Client: How does a nanobody grip a site where exposed hydrophobic side chains sit among charged ones? The target is L-rhamnose mutarotase from Actinomycetes.

Target sequence: METVALHTRLKPGQEEAYEAAHARIPDDLDAALRAAGVRSWRIWRSGLDLFHVVEVDDYAAMMEKMHGHPADIPWQEKMDEFLDAPLDYDSGSSAAKFVWELP

Starting nanobody: QVQLQESGGGLVQAGGSLRLSCAVSGSTSRILFFGWYRQAPGKQREFVASITRRGSTYYRDSVKGRFTISRDNAKNTVYLQMNSLKPEDTAVYYCNAIALIDEEDLTAEQYWGQGTQVTVSS

Modelled complex:
């Protein structure tokens, strides 16, 4: 079980469209994420900044399973419309460094 | 209705080069993603390289720097340039495409070619 924090950023003016798209994600995408080991995925927005907290069995394995997945490709194409810097499963460039927790 | 046909495979000595082609026909306007995969005998099919509609590329670590994926929209063809070939690159190489079929539901279909054999001798 891993906890991963990610940061992504919206293009100006895309805030409402992004939130609307996440009101209900496609069923195939939901199923694919769960099959890839995702236990939960939460997203917060502050201005144009998006903060993700992902609970996953193995983040590197999840990224490998999701790359090129037919349920994910259309979703990532849609997210590219909203994002200034899209989520990069493959390079980990969106990953934030863990600093501290209160247990 | 997307059809994919690979060509350009063959026998090559280690250190050599091959260029694979994937001819794309049918309803090509909704294709979001092309991929090259490979499968050696007794092993699972594995990802090699991909290119999105917007031109972003990604490579398996073991081929990065040696292989280049590209596309030519005028010819409806996707290429895999394979340089510095090694015996472990020996496999059947498959072309893959993912096409959007329902924009509202974001439903997509996956298409595969029949494969082309690449054999790298030492």
């Amino acid at each position: 079980m891993e906890t991963v924090a990610l940061h992504t950023r919206l293009k100006p003016g895309q805030e409402e469209a992004y939130e609307a798209a996440h009101a209900r994600i496609p069923d195939d995408l939901d199923a694919a994420l769960r099959a890839a080991g995702v236990r939960s995925w939460r997203i917060w927005r502050s201005g144009l900044d998006l903060f993700h907290v992902v609970e996953v069995d193995d983040y590197a394995a999840m990224m490998e399973k999701m790359h090129g997945h037919p349920a994910d490709i259309p979703w990532q194409e849609k997210m590219d419309e909203f994002l200034d810097a899209p989520l990069d499963y493959d390079s980990g460039s969106s990953a934030a460094k863990f600093v501290w927790e209160l247990p | 209705q997307v059809q994919l046909q690979e060509s350009g495979g063959g026998l090559v000595q280690a250190g050599g080069s091959l260029r694979l082609s994937c001819a794309v026909s049918g309803s090509t306007s909704r294709i979001l993603f092309f991929g090259w995969y490979r499968q050696a005998p007794g092993k699972q099919r594995e990802f090699v390289a991909s290119i999105t509609r917007r031109g972003s590329t990604y490579y398996r670590d073991s081929v990065k720097g040696r292989f280049t994926i590209s596309r030519d929209n005028a010819k409806n063809t996707v290429y895999l340039q394979m340089n510095s070939l090694k015996p472990e690159d020996t496999a059947v190489y498959y072309c893959n495409a993912i096409a959007l079929i329902d924009e509202e539901d974001l439903t997509a279909e996956q298409y595969w070619g029949q494969g082309t054999q690449v054999t790298v001798s030492s």

Consultant: It must bury nonpolar surface without stranding charges. Every structure and outcome here is computed, not measured. Numbering runs sequentially along each chain, not by an antibody scheme. Each step edits the binder and is compared with the template, the best design so far.

Client: Binder L32, in CDR1, touches the target's helical I73, P74 and E77. L32T would impair recognition. True?

Consultant: True, predicted recognition falls sharply, and no reliable pose emerges. Threonine is shorter and more polar, so it probably covers I73 and P74 poorly.

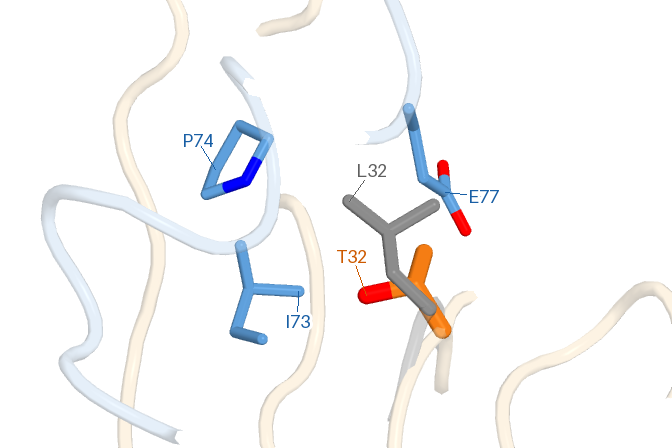
L32T beside target I73, P74 and E77, with the old side chain gray, the new one orange and target residues blue. These views use one predicted model apiece and draw its polar contacts as dashes; the text goes by what most predictions agree on, which may be fewer bonds.

Client: In CDR3, I98 contacts target G68, P70 and I73, while L100 meets P74. Would you expect I98L+L100I to help engagement?

Consultant: No, it should hinder it greatly, and the modelled placement becomes uncertain. Only branching changes, so shape presumably matters at one or both positions.

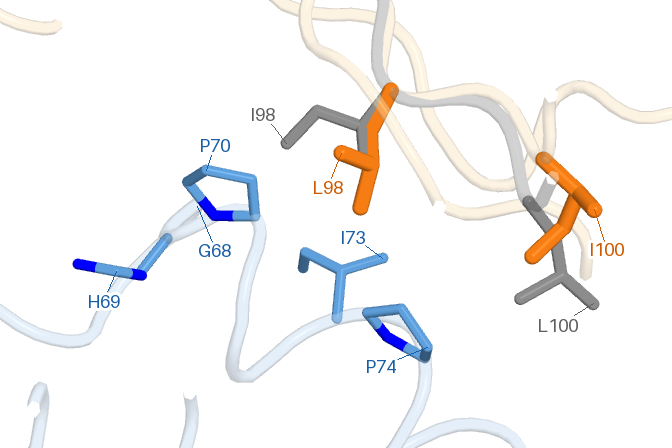
I98L+L100I laid onto the earlier pose, near target P70, I73 and P74.

Client: CDR1's F33 rests against target G68 and I73. How would you classify binding after F33Y?

Consultant: Increased, in the prediction, so this becomes the template. Tyrosine keeps both contacts, and binder R54 now also packs against target E77. The added hydroxyl may suit the polar surroundings.

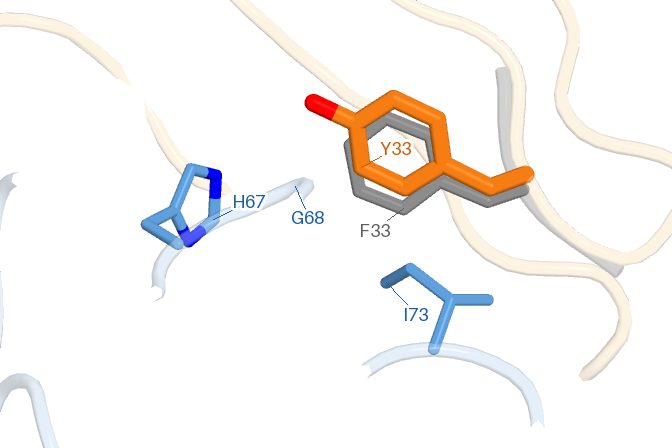
F33Y with target H67, G68 and I73.

Client: In CDR2, S50 hydrogen-bonds to target H67, and Y58 touches H67 and D90. S50P+Y58F would impair recognition. True?

Consultant: True, predicted recognition drops. Both still touch H67, and binder F47 and R60 reach target E64, but R54 packs less against E77. Proline cannot donate serine's hydrogen bond and may strain the backbone, though neither edit is isolated.

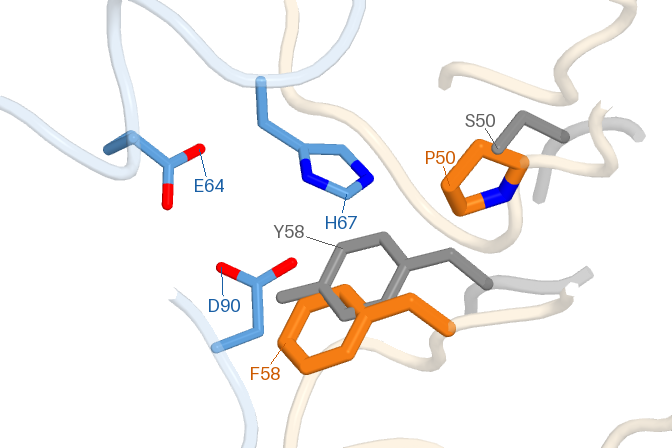
S50P+Y58F with target E64, H67 and D90.

Client: CDR2's R54 forms salt bridges with target E77 and D80; S56 has no steady contact. Should R54N+S56R help?

Consultant: Yes, it is predicted to, and both edits enter the template. N54 hydrogen-bonds to D80, while R56 forms a salt bridge with it and lies against target P86. Binder L32 leaves E77. Giving D80 two partners plausibly outweighs the lost contacts.

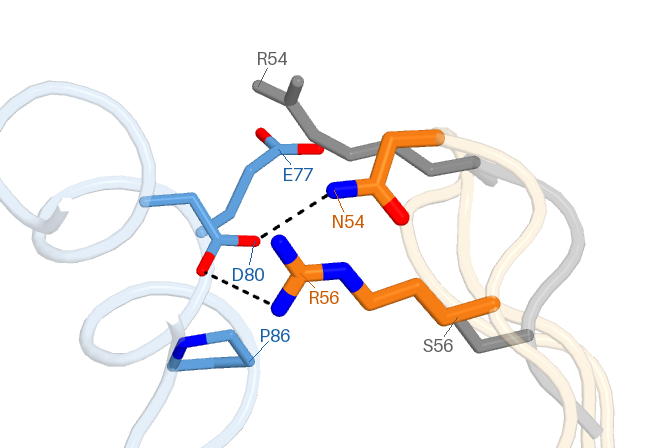
R54N+S56R with target E77, D80 and P86.

Client: Y58 touches target H67 and D90, while neighbouring Y59 makes no lasting contact. How would you classify Y58W+Y59H?

Consultant: Predicted binding is essentially unchanged, so the template stays. W58 keeps H67 but loses D90, H59 stays uninvolved, and S50's hydrogen bond disappears. The larger ring may compensate.

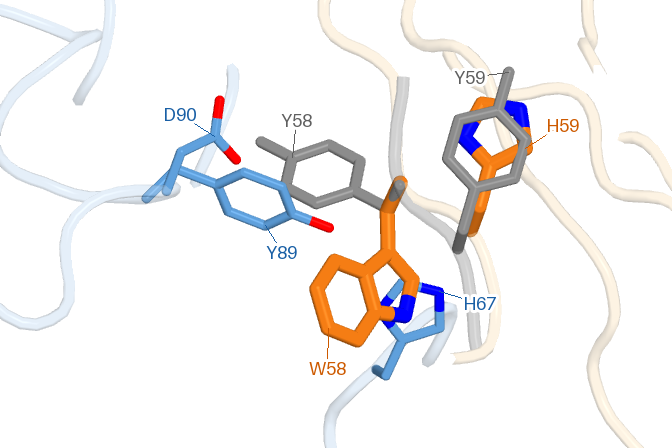
Y58W+Y59H near target H67, Y89 and D90.

Client: R56 engages target D80 and P86, and Y58 meets H67 and D90. R56K+Y58P would impair recognition. True?

Consultant: True, the prediction worsens. K56 keeps the salt bridge but loses P86, P58 only grazes H67, and S50's hydrogen bond goes. Reduced packing could explain it.

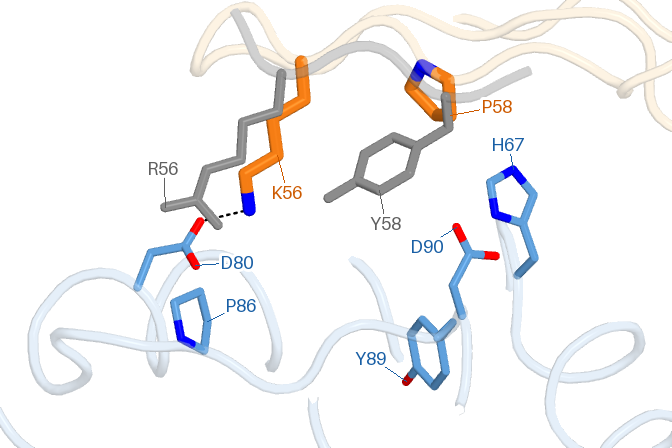
R56K+Y58P with target H67, D80, P86 and D90.

Client: Would you expect R56Q+T57I to help? R56 holds D80 and P86; adjacent T57 has no stable target contact.

Consultant: No, predicted engagement seems unaffected. Q56 hydrogen-bonds to D80 and still reaches P86, while I57 stays out of contact. A long polar side chain apparently suffices without a charge.

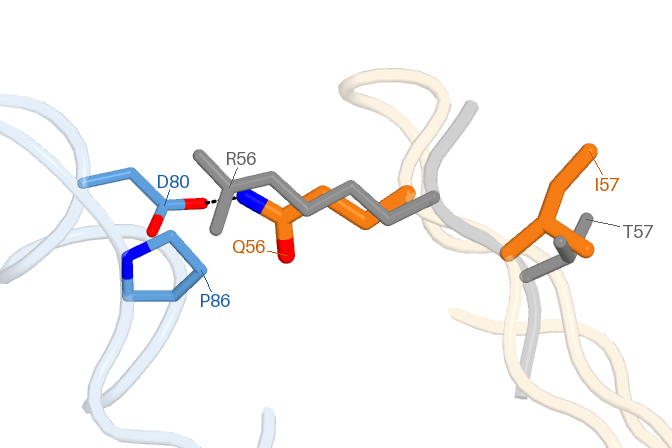
R56Q+T57I with target D80 and P86.

Client: CDR3's L106 nestles against target P26, P74, W75 and K78. With R56 still on D80 and P86, how would you classify R56S+L106G?

Consultant: Greatly decreased predicted binding. S56 makes no steady contact, and G106 merely brushes P74. Two patches are uncovered together, so the blame cannot be divided.

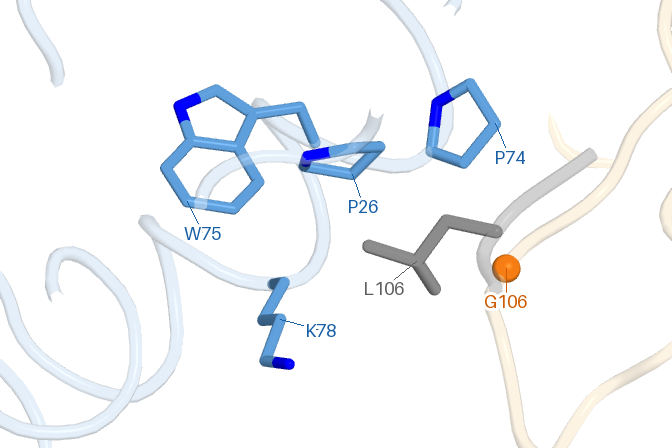
L106G with target P26, P74, W75 and K78.

Client: Y33 covers target G68 and I73; Y59 lacks a steady partner. Y33L+Y59V would impair recognition. True?

Consultant: True, severely so in the prediction. L33 keeps only I73, and V59 remains uninvolved. Binder I98 loses G68 and N54 its bond to D80, suggesting the ring helps seat other loops.

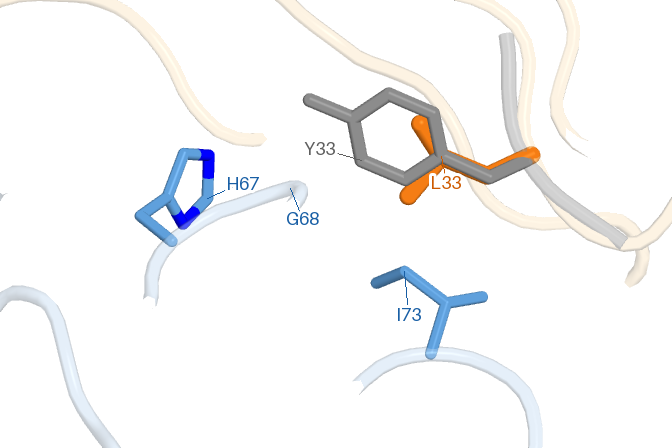
Y33L with target H67, G68 and I73.

Client: Y58 contacts target H67 and D90, and I98 spans G68, P70 and I73. Should Y58F+I98V help?

Consultant: No, modelled engagement holds about level. F58 keeps H67, and V98 keeps P70 and I73. The contacts they drop seem dispensable here, as does binder L106's with K78.

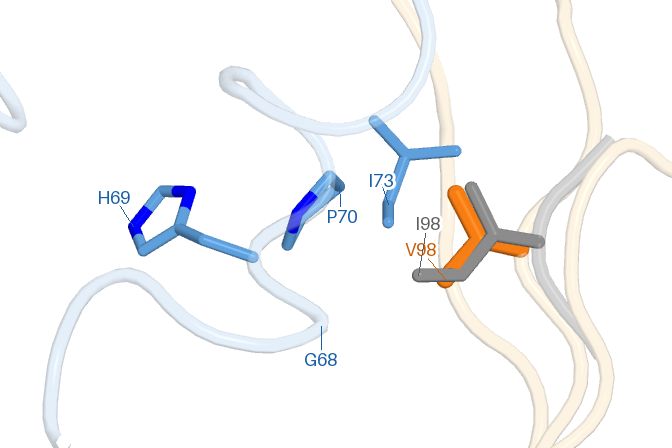
I98V with target G68, P70 and I73.

Client: CDR3's A108 sits against target P70 and P74, and Y58 against H67 and D90. How would you classify Y58K+A108G?

Consultant: About unchanged, as predicted, so neither is kept. K58 retains both contacts and adds a salt bridge to D90. G108 trades packing for a backbone hydrogen bond with P70. Gains and losses may cancel.

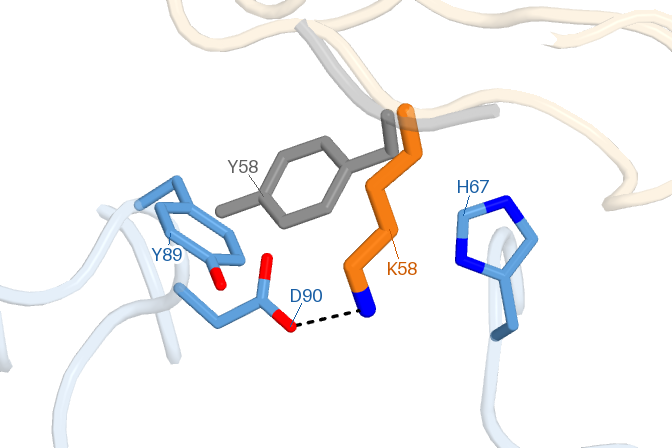
Y58K with target H67, Y89 and D90.

Client: CDR1's R30 has no steady target contact, while Y58 still meets H67 and D90. R30P+Y58K would impair recognition. True?

Consultant: Not true; predicted recognition improves, and both edits join the template. K58 again touches H67 and pairs with D90. P30 makes no lasting contact but might stiffen CDR1. Neither earns the credit alone.

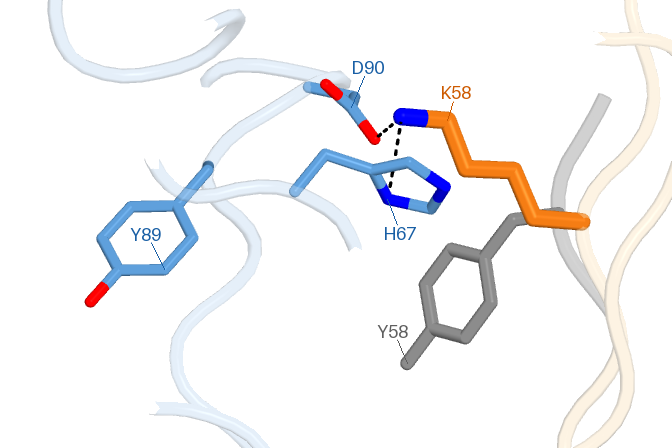
Y58K with target H67, Y89 and D90.

Client: L32 now touches target I73 and P74, and N54 bonds to D80. Would you expect L32F+N54H to help?

Consultant: No, it should hinder engagement badly, with no trustworthy pose predicted. Either ring might crowd the helix, but there are no dependable contacts to check.

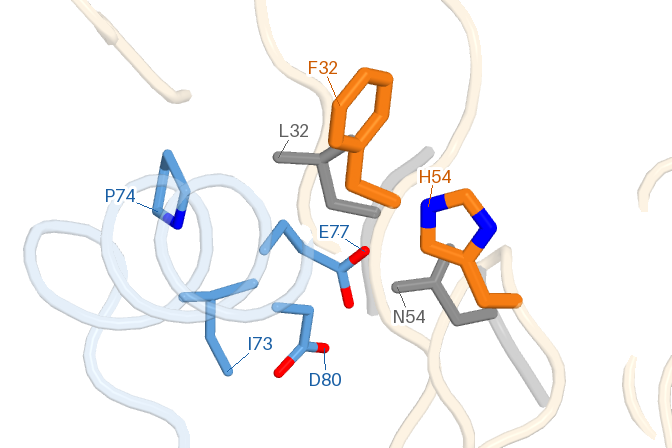
L32F+N54H with target I73, P74, E77 and D80.

Client: In this template Y33 hydrogen-bonds to target H67 besides covering G68 and I73; K58 engages H67 and D90. How would you classify Y33E+K58N?

Consultant: Predicted binding is greatly decreased. E33 touches only I73, and N58 just hydrogen-bonds to D90. Again N54 loses D80 and I98 loses G68. A carboxylate probably suits this ring's place poorly.

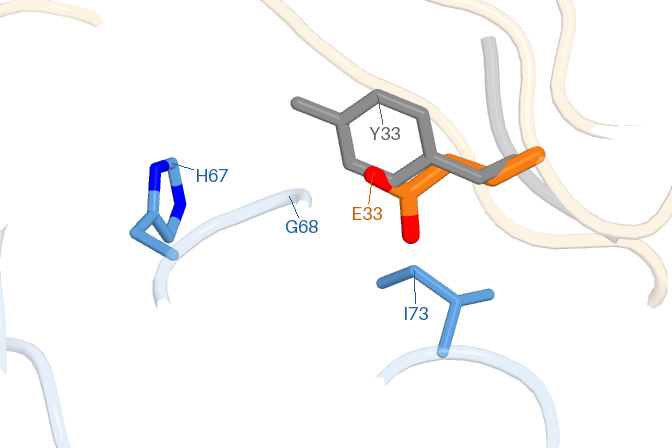
Y33E with target H67, G68 and I73.

Client: Y33M alone replaces that tyrosine against H67, G68 and I73. It would impair recognition. True?

Consultant: True, the predicted loss is large. M33 retains only I73, and N54's hydrogen bond vanishes. Hydrophobicity alone seems insufficient; the flat ring probably matters.

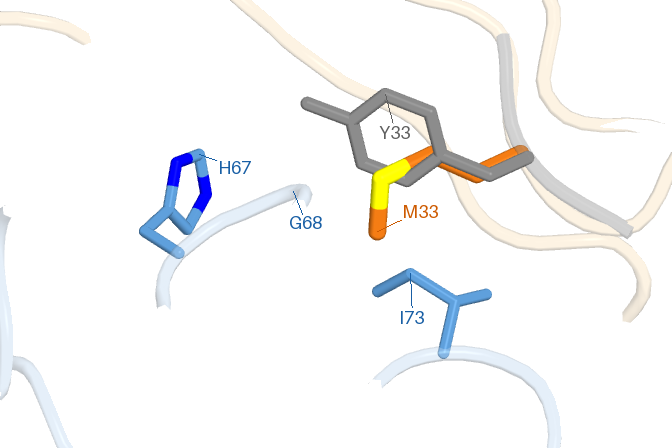
Y33M with target H67, G68 and I73.

Client: N54 hydrogen-bonds to target D80. Should N54R help?

Consultant: No, predicted engagement seems unaffected. R54 only skims target E77, D80 and E81. With R56 available for D80, asparagine's bond appears expendable.

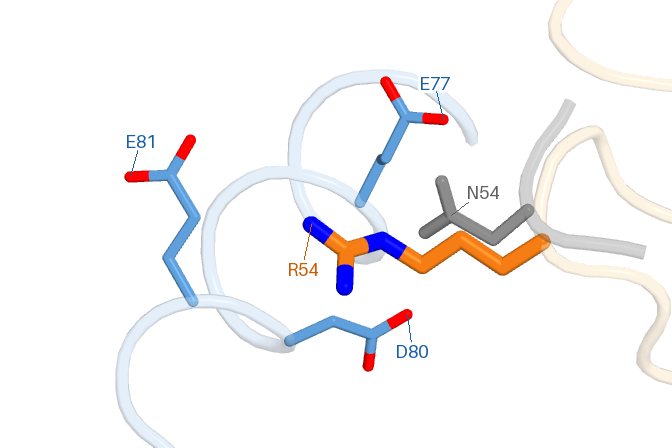
N54R with target E77, D80 and E81.

Client: In CDR3, D105 grazes target P26 and Q110 leans on P70. How would you classify D105G+Q110D?

Consultant: Predicted binding is decreased. G105 loses its faint contact, while D110 still meets P70. Such small contact changes don't explain the drop; glycine may loosen the loop.

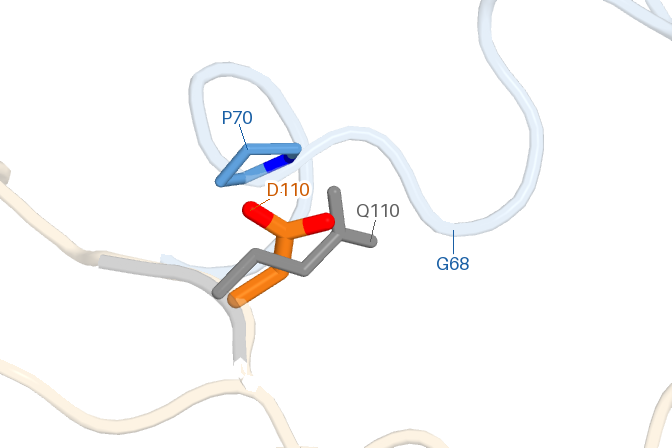
Q110D with target G68 and P70.

Client: Which design is best overall?

Consultant: The template carrying R30P+F33Y+R54N+S56R+Y58K. It ranks far above the start, with a confidently predicted interface.

Final sequence: QVQLQESGGGLVQAGGSLRLSCAVSGSTSPILYFGWYRQAPGKQREFVASITRNGRTKYRDSVKGRFTISRDNAKNTVYLQMNSLKPEDTAVYYCNAIALIDEEDLTAEQYWGQGTQVTVSS

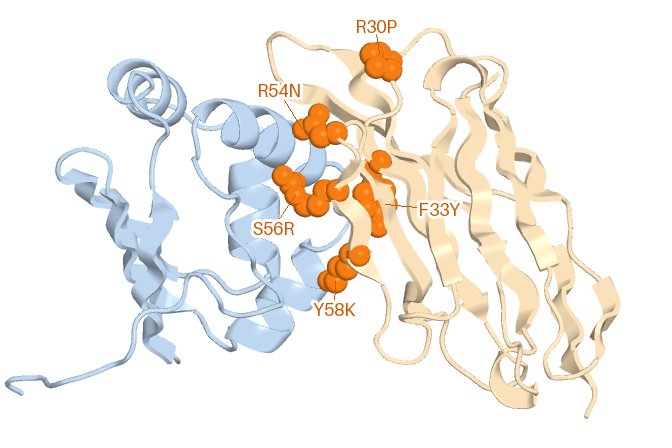
The final complex, target pale blue and binder pale orange, with side chains that differ from the start as orange spheres.

Client: What does this target want from a binder?

Consultant: The predictions favor a hydrophobic centre with polar edges. Binder L32, I98 and L106 cover the target's I73, P74 and neighbours, with valine tolerated at 98 in one pairing. Position 33 wants an aromatic ring, preferably tyrosine, against H67, G68 and I73.

At the edges, binder R53 pairs with target E77, and position 56 favors arginine or glutamine, reaching both D80 and P86. Position 54 accepts asparagine or arginine. Position 58 accepts aromatics or lysine against H67, with lysine also pairing with D90.

The predictions argue against threonine at 32 and against losing the ring at 33. On evidence from paired edits only, also avoid phenylalanine at 32, swapped branching at 98 and 100, proline at 50 or 58, and stripping the side chain from 106.